Interviewer: The target is the XisI protein from the Terrabacteria group: MEQIERYRQIIRQMIETYAAIRPSRGEIEIETIFDAGNDHYELIYSGWNGPYRIHGSVLHVDIRNGKVWIQHDGTEDGIAEELVDAGIPREHIVLAFKPPAIRPHTDFAVA

The starting design is a 65-residue minibinder: RRLERLYYFNFVRIFMSNLFAEEGPPPSALEALLDRLRQMSDDEFDAFIDEFYDRYFGEDARLLQ

The two are predicted to dock like this:
């Protein structure tokens, strides 16, 4: 119970850090979705830049069965090591954006 | 941490992915572009982003030439 709440805090703080940037150009909204009831955490860029639609996930993280599932990771360096540095064990992190057959070859959990 | 660099990296990825669904480059070309961006120094990255914005958003009238 306390462990899961700690994971929620770590994930939320990480996403808020990435959401805090306010670039000088463009009309893009940076939106966070924190659904603690179902443990879905997401960062989205959404808007228009001229005639071009911009809508996409930057980060999507779930807590599922006591583990942190990285569903999408749009960062250059990856967020898995940031989560480890913040206190989440590697065996509690799933690189869900990788096919299940590949996951055993990583340092992280399969499921 | 370079939060501004992170923003523009994701902006380029999302823009090209959205454009790709209609008019953008094939997936392998997008991955090659992202790999190039990862390898750039901060100065090279900033220059690329300036050119990227000029190319796609700077002059709508030039697209009619």
């Amino acid at each position: 119970m306390e462990q899961i709440e700690r994971y929620r805090q770590i994930i939320r703080q990480m996403i808020e850090t990435y959401a805090a940037i306010r670039p000088s150009r463009g009309e893009i909204e940076i939106e966070t979705i924190f659904d603690a009831g179902n443990d879905h955490y997401e960062l989205i860029y959404s808007g228009w830049n001229g005639p071009y639609r911009i809508h996409g996930s930057v980060l999507h993280v779930d807590i599922r069965n006591g583990k942190v599932w990285i569903q999408h990771d749009g960062t250059e360096d990856g967020i898995a090591e940031e989560l480890v540095d913040a206190g989440i064990p590697r065996e509690h992190i799933v690189l869900a954006f990788k096919p299940p057959a590949i996951r055993p070859h990583t340092d992280f959990a399969v499921a | 941490r370079r939060l501004e660099r992170l923003y523009y990296f994701n902006f380029v990825r999302i823009f090209m992915s959205n454009l790709f669904a209609e008019e953008g480059p094939p997936p392998s070309a997008l991955e090659a572009l992202l790999d190039r961006l990862r390898q750039m120094s901060d100065d090279e990255f900033d220059a690329f982003i300036d050119e990227f914005y000029d190319r796609y958003f700077g002059e709508d009238a030039r697209l009619l030439q």

Where do they meet?

Designer: The binder's first helix lies across target strands carrying Y45 and Y52 through V58. Around them are the target's helical Y18, a loop with I21 and P23, and a loop with acidic E76 and D77. The binder's third helix also touches the target. All structures and binding outcomes here are computed, not measured in a laboratory.

Interviewer: The first round is R5G+Y56M. Binder R5 forms a salt bridge with target E76, and binder Y56 grazes target Y52. How does it compare with the start?

Designer: It is predicted to bind worse, with no reliable pose. Glycine removes the charge and tends to destabilize helices, which may explain it, though Y56M could contribute.

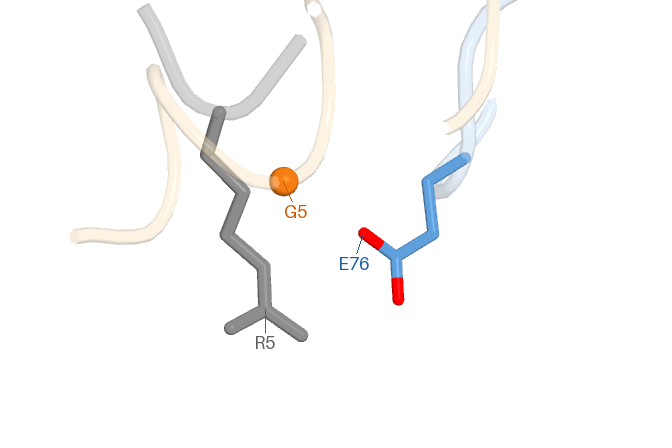
R5G near target E76, with the old side chain gray, the new one orange and target residues blue. Dashes in these pictures mark polar contacts in a single prediction; the text goes by what most predictions agree on, which may be fewer bonds.

Interviewer: Next, N18H+F57Y. Binder N18 hydrogen-bonds to the target's H55 backbone, and binder F57 rests against target N49 and Y52. Tighter or looser?

Designer: Neither, really, in the prediction. Histidine keeps the backbone bond, while tyrosine only brushes N49. The preserved bond may explain the tolerance. The start remains the running best.

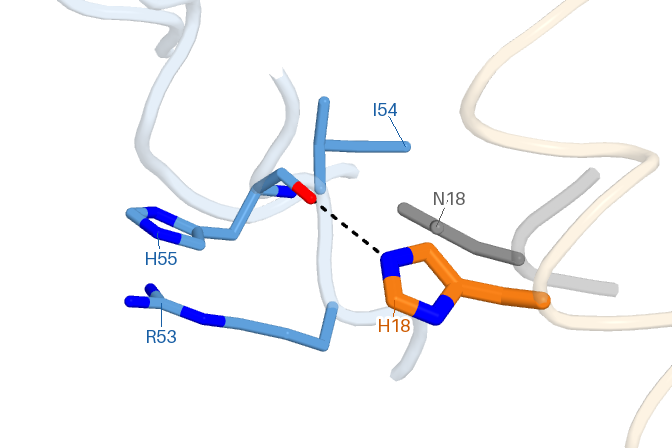
N18H beside target R53, I54 and H55.

Interviewer: In L3K+N18Q, binder L3 starts against target T17, Y18 and I21, and N18 has its H55 bond. What is the expected outcome?

Designer: Likely much improved, and this becomes the running best. K3 keeps only I21, but Q18 bonds to the backbones of both target R53 and H55. Glutamine's extra carbon plausibly lets its amide reach further along the strand, while lysine may suit a partly exposed spot. Neither change is tested alone.

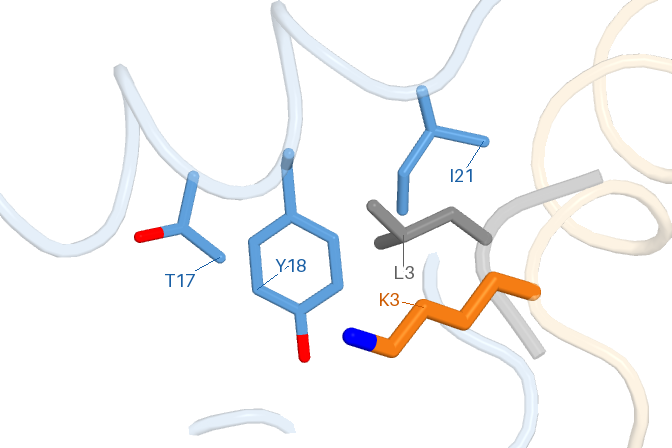
L3K beside target T17, Y18 and I21.

Interviewer: Binder L6 touches target Y18, I21 and T75, while L63 has no steady partner. Suppose I say L6I+L63P would impair recognition. True?

Designer: Not true; predicted recognition improves, so both changes stay. I6 keeps Y18 and I21, and P63 meets target P23. Binder N10 trades its hydrogen bond to the target's G74 backbone for one to Y45. Isoleucine may reseat the helix, or proline may steady the tail.

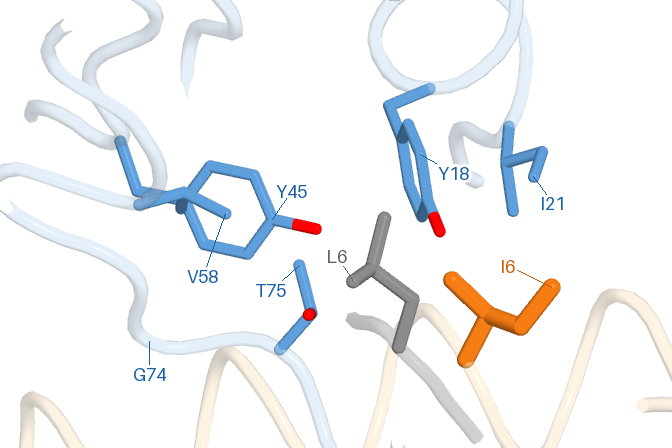
L6I with target Y18, I21 and T75 among its neighbors.

Interviewer: Now Y7N+F11M. Binder Y7 lies against target P23 and Y45, and F11 against I28, N49 and I54. How does it compare with the running best?

Designer: It is predicted to bind far worse. N7 hydrogen-bonds to target Y45 and the R22 backbone, and M11 keeps I28 and I54, but binder N10 loses its Y45 bond. New polar contacts apparently cannot replace two aromatic rings on this largely hydrophobic surface.

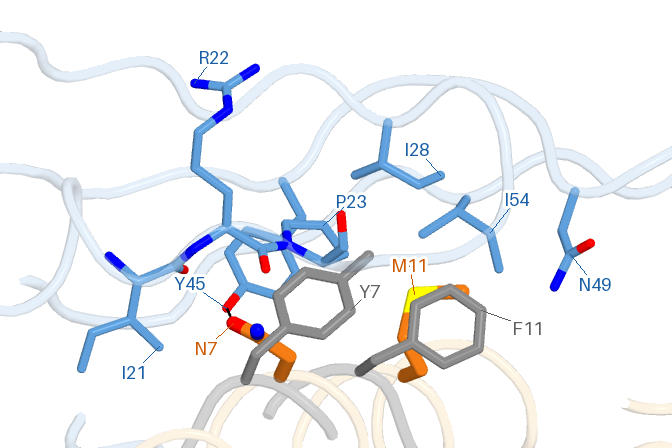
Y7N+F11M among target R22, P23, I28, Y45 and I54.

Interviewer: Take R1A+Y7F. Binder R1 forms salt bridges with target E76 and D77, and Y7 still contacts P23 and Y45. Tighter or looser?

Designer: Much looser, as modelled. A1 hardly reaches D77, while F7 keeps P23 and Y45 and adds I30. The lost salt bridges are a plausible cause, although tyrosine's hydroxyl may matter too.

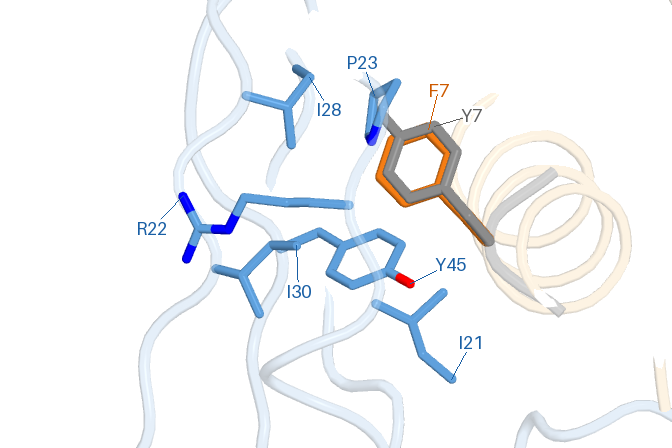
Y7F near target P23, I30 and Y45.

Interviewer: With L37F+F57Y, binder L37 initially skims target E76, and F57 sits against N49 and Y52. What should we expect?

Designer: Binding is likely much impaired. F37 still only skims E76, and Y57 even adds a hydrogen bond to N49, though binder N10 loses its Y45 bond. F57Y was tolerated in an earlier pairing, so I suspect the bulkier F37 disturbs the binder's own packing.

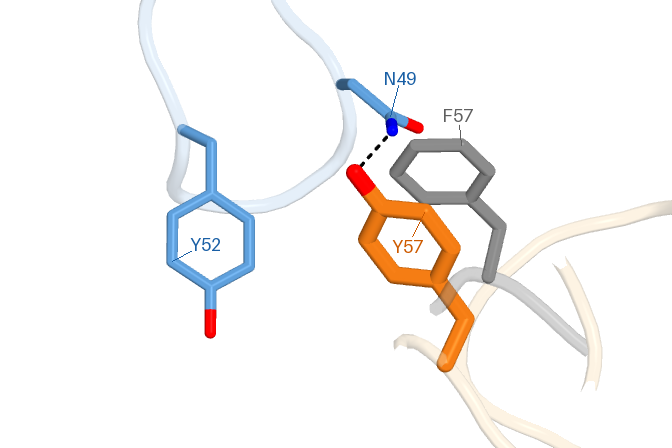
F57Y beside target N49 and Y52.

Interviewer: Binder Y7 contacts target P23 and Y45, and binder R38 hydrogen-bonds to the target's E76 backbone. Would Y7K+R38K impair recognition?

Designer: Yes, severely in the prediction, which finds no convincing placement. Lysine at 7 may put a charge into a hydrophobic patch, and at 38 it has less reach and hydrogen-bonding capacity than arginine.

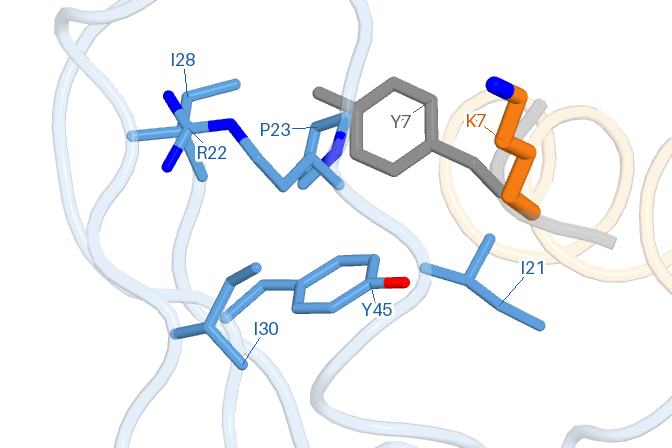
Y7K among target I21, P23, I30 and Y45.

Interviewer: P63E+L64A changes two binder tail residues that both touch target P23. How does it stand against the running best?

Designer: It is predicted to bind worse. Neither replacement holds a steady contact, and binder Y8, D50 and Y53 engage target R25 instead. Losing the nonpolar cover over P23 may be the cost.

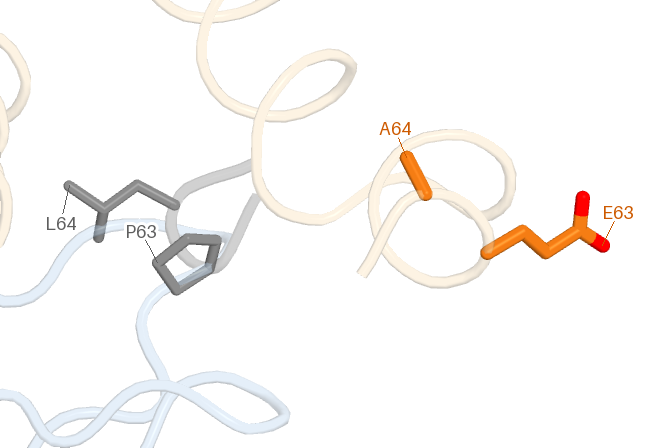
P63E+L64A, with the old binder laid onto the new pose and no target residue near enough to draw.

Interviewer: Then R5Y+Y7I, replacing the binder's salt bridge to target E76 and its ring against P23 and Y45. Tighter or looser?

Designer: Far looser by prediction, and the pose is uncertain. Tyrosine cannot supply the positive charge, and isoleucine, though hydrophobic, lacks a ring's breadth. Either could be responsible.

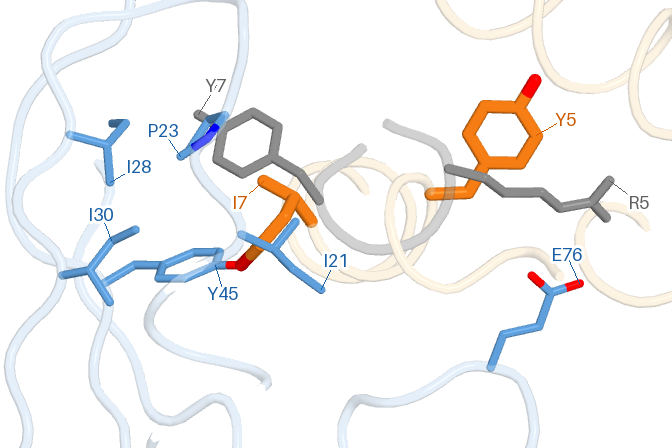
R5Y+Y7I near target P23, Y45 and E76.

Interviewer: Binder F9 lies on target T75 and E76, and I14 on Y45 and G56. What is the forecast for F9M+I14V?

Designer: Likely much impaired, without a dependable pose. Glycine has no side chain, so I14 can approach the strand closely at G56, and the shorter valine may leave a gap. Methionine also gives up F9's flat face.

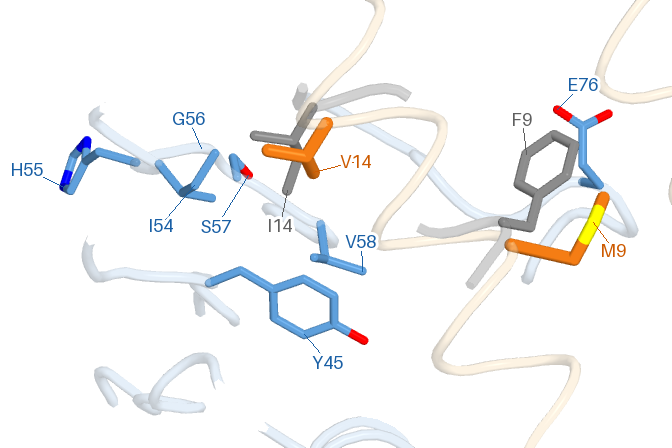
F9M+I14V near target Y45, G56 and E76.

Interviewer: Y7V+F9R replaces the binder's rings against target P23 and Y45 and against T75 and E76. It would impair recognition: true?

Designer: True, predicted recognition falls sharply, and no clear pose emerges. Arginine might seem suited to the acidic loop, but any benefit seems insufficient to offset losing both rings.

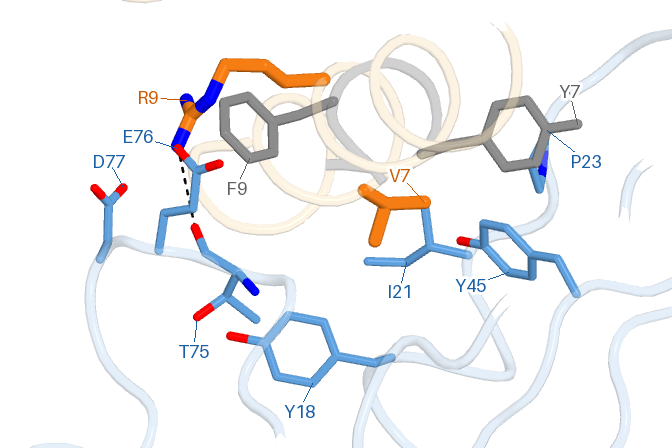
Y7V+F9R near target P23, Y45, T75 and E76.

Interviewer: Next is N10A+Q18N. Binder N10 touches target V58 and hydrogen-bonds to Y45, and Q18 bonds to the R53 and H55 backbones. How does it compare?

Designer: It is predicted to bind worse. A10 still touches Y45 and V58 but cannot make the hydrogen bond, and N18 reaches only H55. Both losses fit the idea that well-placed amides help secure the helix.

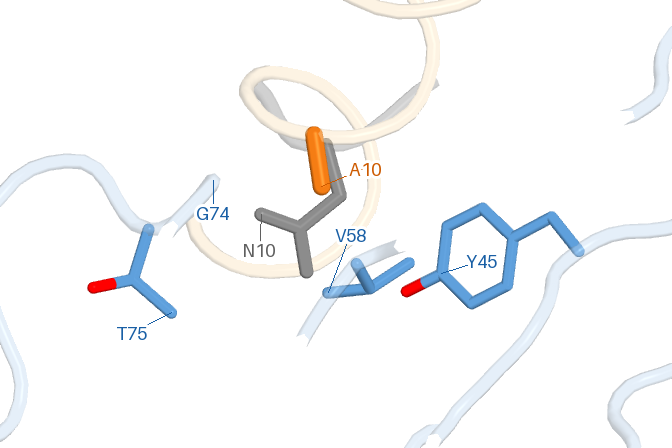
N10A beside target Y45, V58 and G74.

Interviewer: What about Y7T+F9L, with binder Y7 starting on target P23 and Y45, and F9 on T75 and E76? Tighter or looser?

Designer: Much looser in the model, with no trustworthy pose. Threonine keeps a hydroxyl and leucine stays hydrophobic, so ring size and shape may be what is missing.

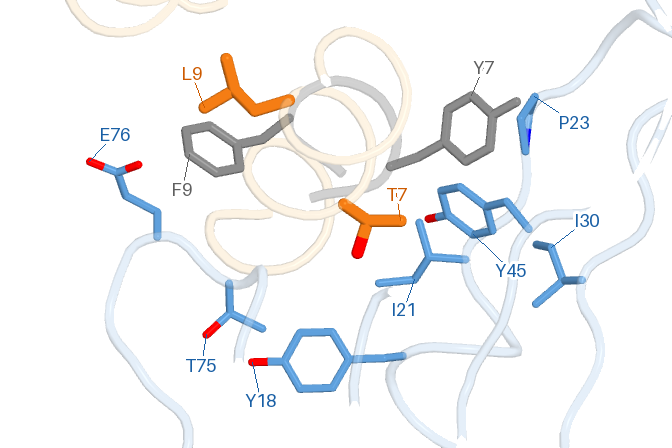
Y7T+F9L near target P23, Y45, T75 and E76.

Interviewer: In M16Y+D50N, neither binder residue has a steady target contact in the running best. Your expectation?

Designer: Likely improved, and it becomes the running best. The replacements have no steady contacts either. Binder Y56 now rests on target Y52 and R38 on E76, while the tail leaves P23. The effect may be indirect, through the binder's fold.

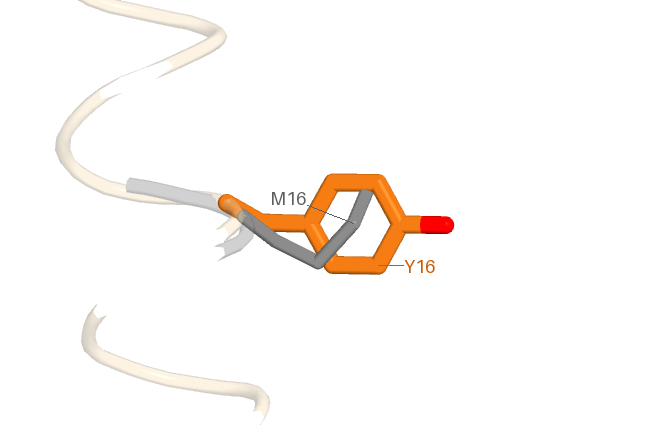
M16Y, with no target residue near enough to draw.

Interviewer: Binder R1 pairs with target E76 and D77, and Y56 rests on Y52. Is it true that R1N+Y56V would impair recognition?

Designer: True, the predicted loss is large. V56 still touches Y52, but N1 has no steady partner, although binder R2 picks up a salt bridge to D77. As with R1A, removing that charge is a likely cause, though the smaller valine may contribute.

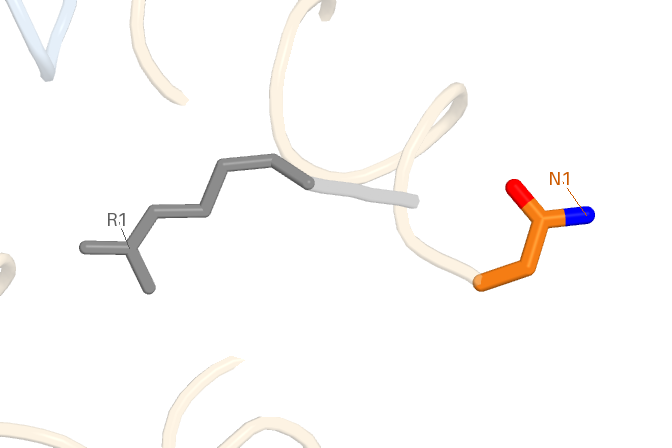
R1N, with the old binder laid onto the new pose and no target residue near enough to draw.

Interviewer: Now N10D+R13K. Binder N10 hydrogen-bonds to target Y45 and touches V58, and R13 leans on G74. How does it fare against the running best?

Designer: It is predicted to bind far worse. D10 stays against Y45 and V58 and adds G74, but loses the hydrogen bond. K13 only grazes H72, D73 and G74. Enclosing a negative charge near an acidic loop is probably costly, and lysine may fit less well than arginine.

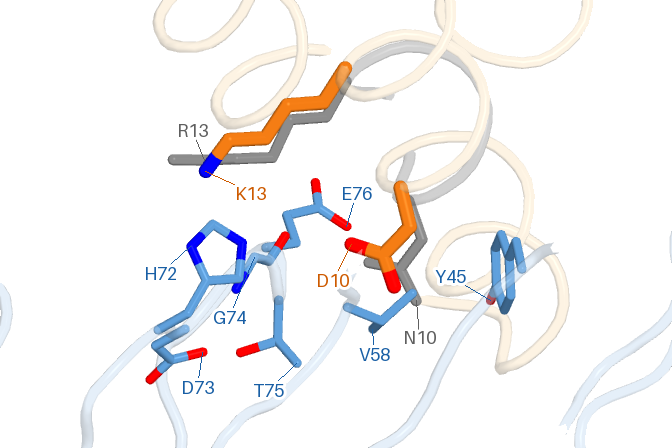
N10D+R13K near target Y45, V58, H72, D73 and G74.

Interviewer: V12A+P25K changes two binder residues with no steady target contact. Tighter or looser?

Designer: Tighter, by prediction, so both are kept. Neither replacement contacts the target steadily, so the interface doesn't explain it. Alanine favors helices more than valine does, which might help.

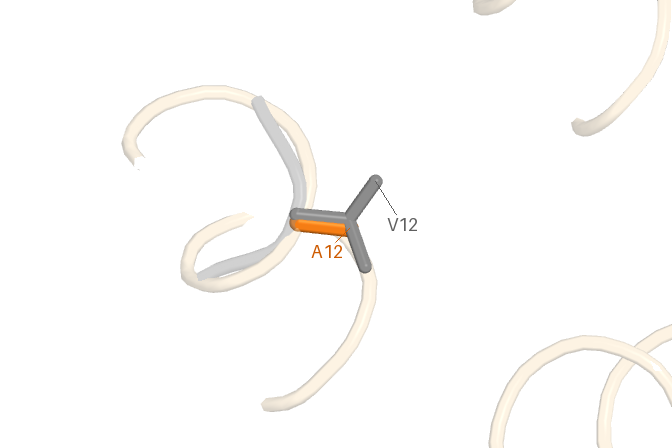
V12A, with no target residue near enough to draw.

Interviewer: Which design is best overall?

Designer: That last one, carrying L3K+L6I+V12A+M16Y+N18Q+P25K+D50N+L63P. It is predicted to bind far better than the start, with a confidently modelled interface. Its sequence is: RRKERIYYFNFARIFYSQLFAEEGKPPSALEALLDRLRQMSDDEFDAFINEFYDRYFGEDARPLQ

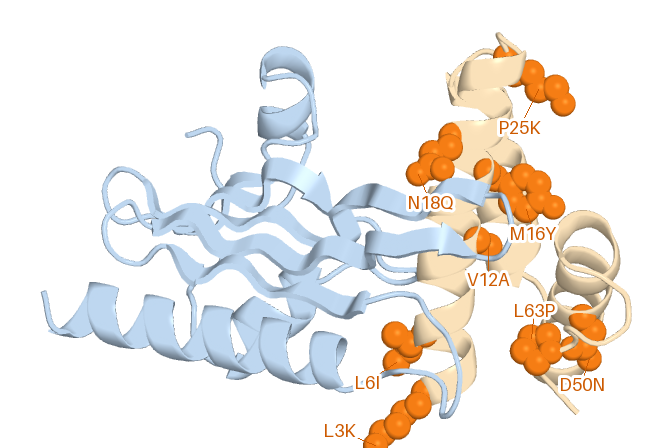
The final complex, target pale blue and binder pale orange, with side chains that differ from the start as orange spheres.

Interviewer: So what does this target want from a binder?

Designer: The predictions favor a helix with large nonpolar side chains along the site: binder Y7 on target P23, I30 and Y45, F11 on I28 and I54, I14 on Y45 and G56, and F9 on T75 and E76. Binder I6 covers target Y18 and I21, while F15, Y56 and F57 gather around Y52.

They also favor neutral amides at binder positions 10 and 18, with asparagine bonding to target Y45 and glutamine reaching the R53 and H55 backbones. Arginines at binder positions 1, 5 and 38 meet the acidic loop, and R13 rests on target G74.

They argue against replacing the rings at binder positions 7 and 9, removing the charges at 1 and 5, or putting an acid at 10. Positions away from the interface are worth exploring too. Every change came paired with another, so these preferences remain inferences.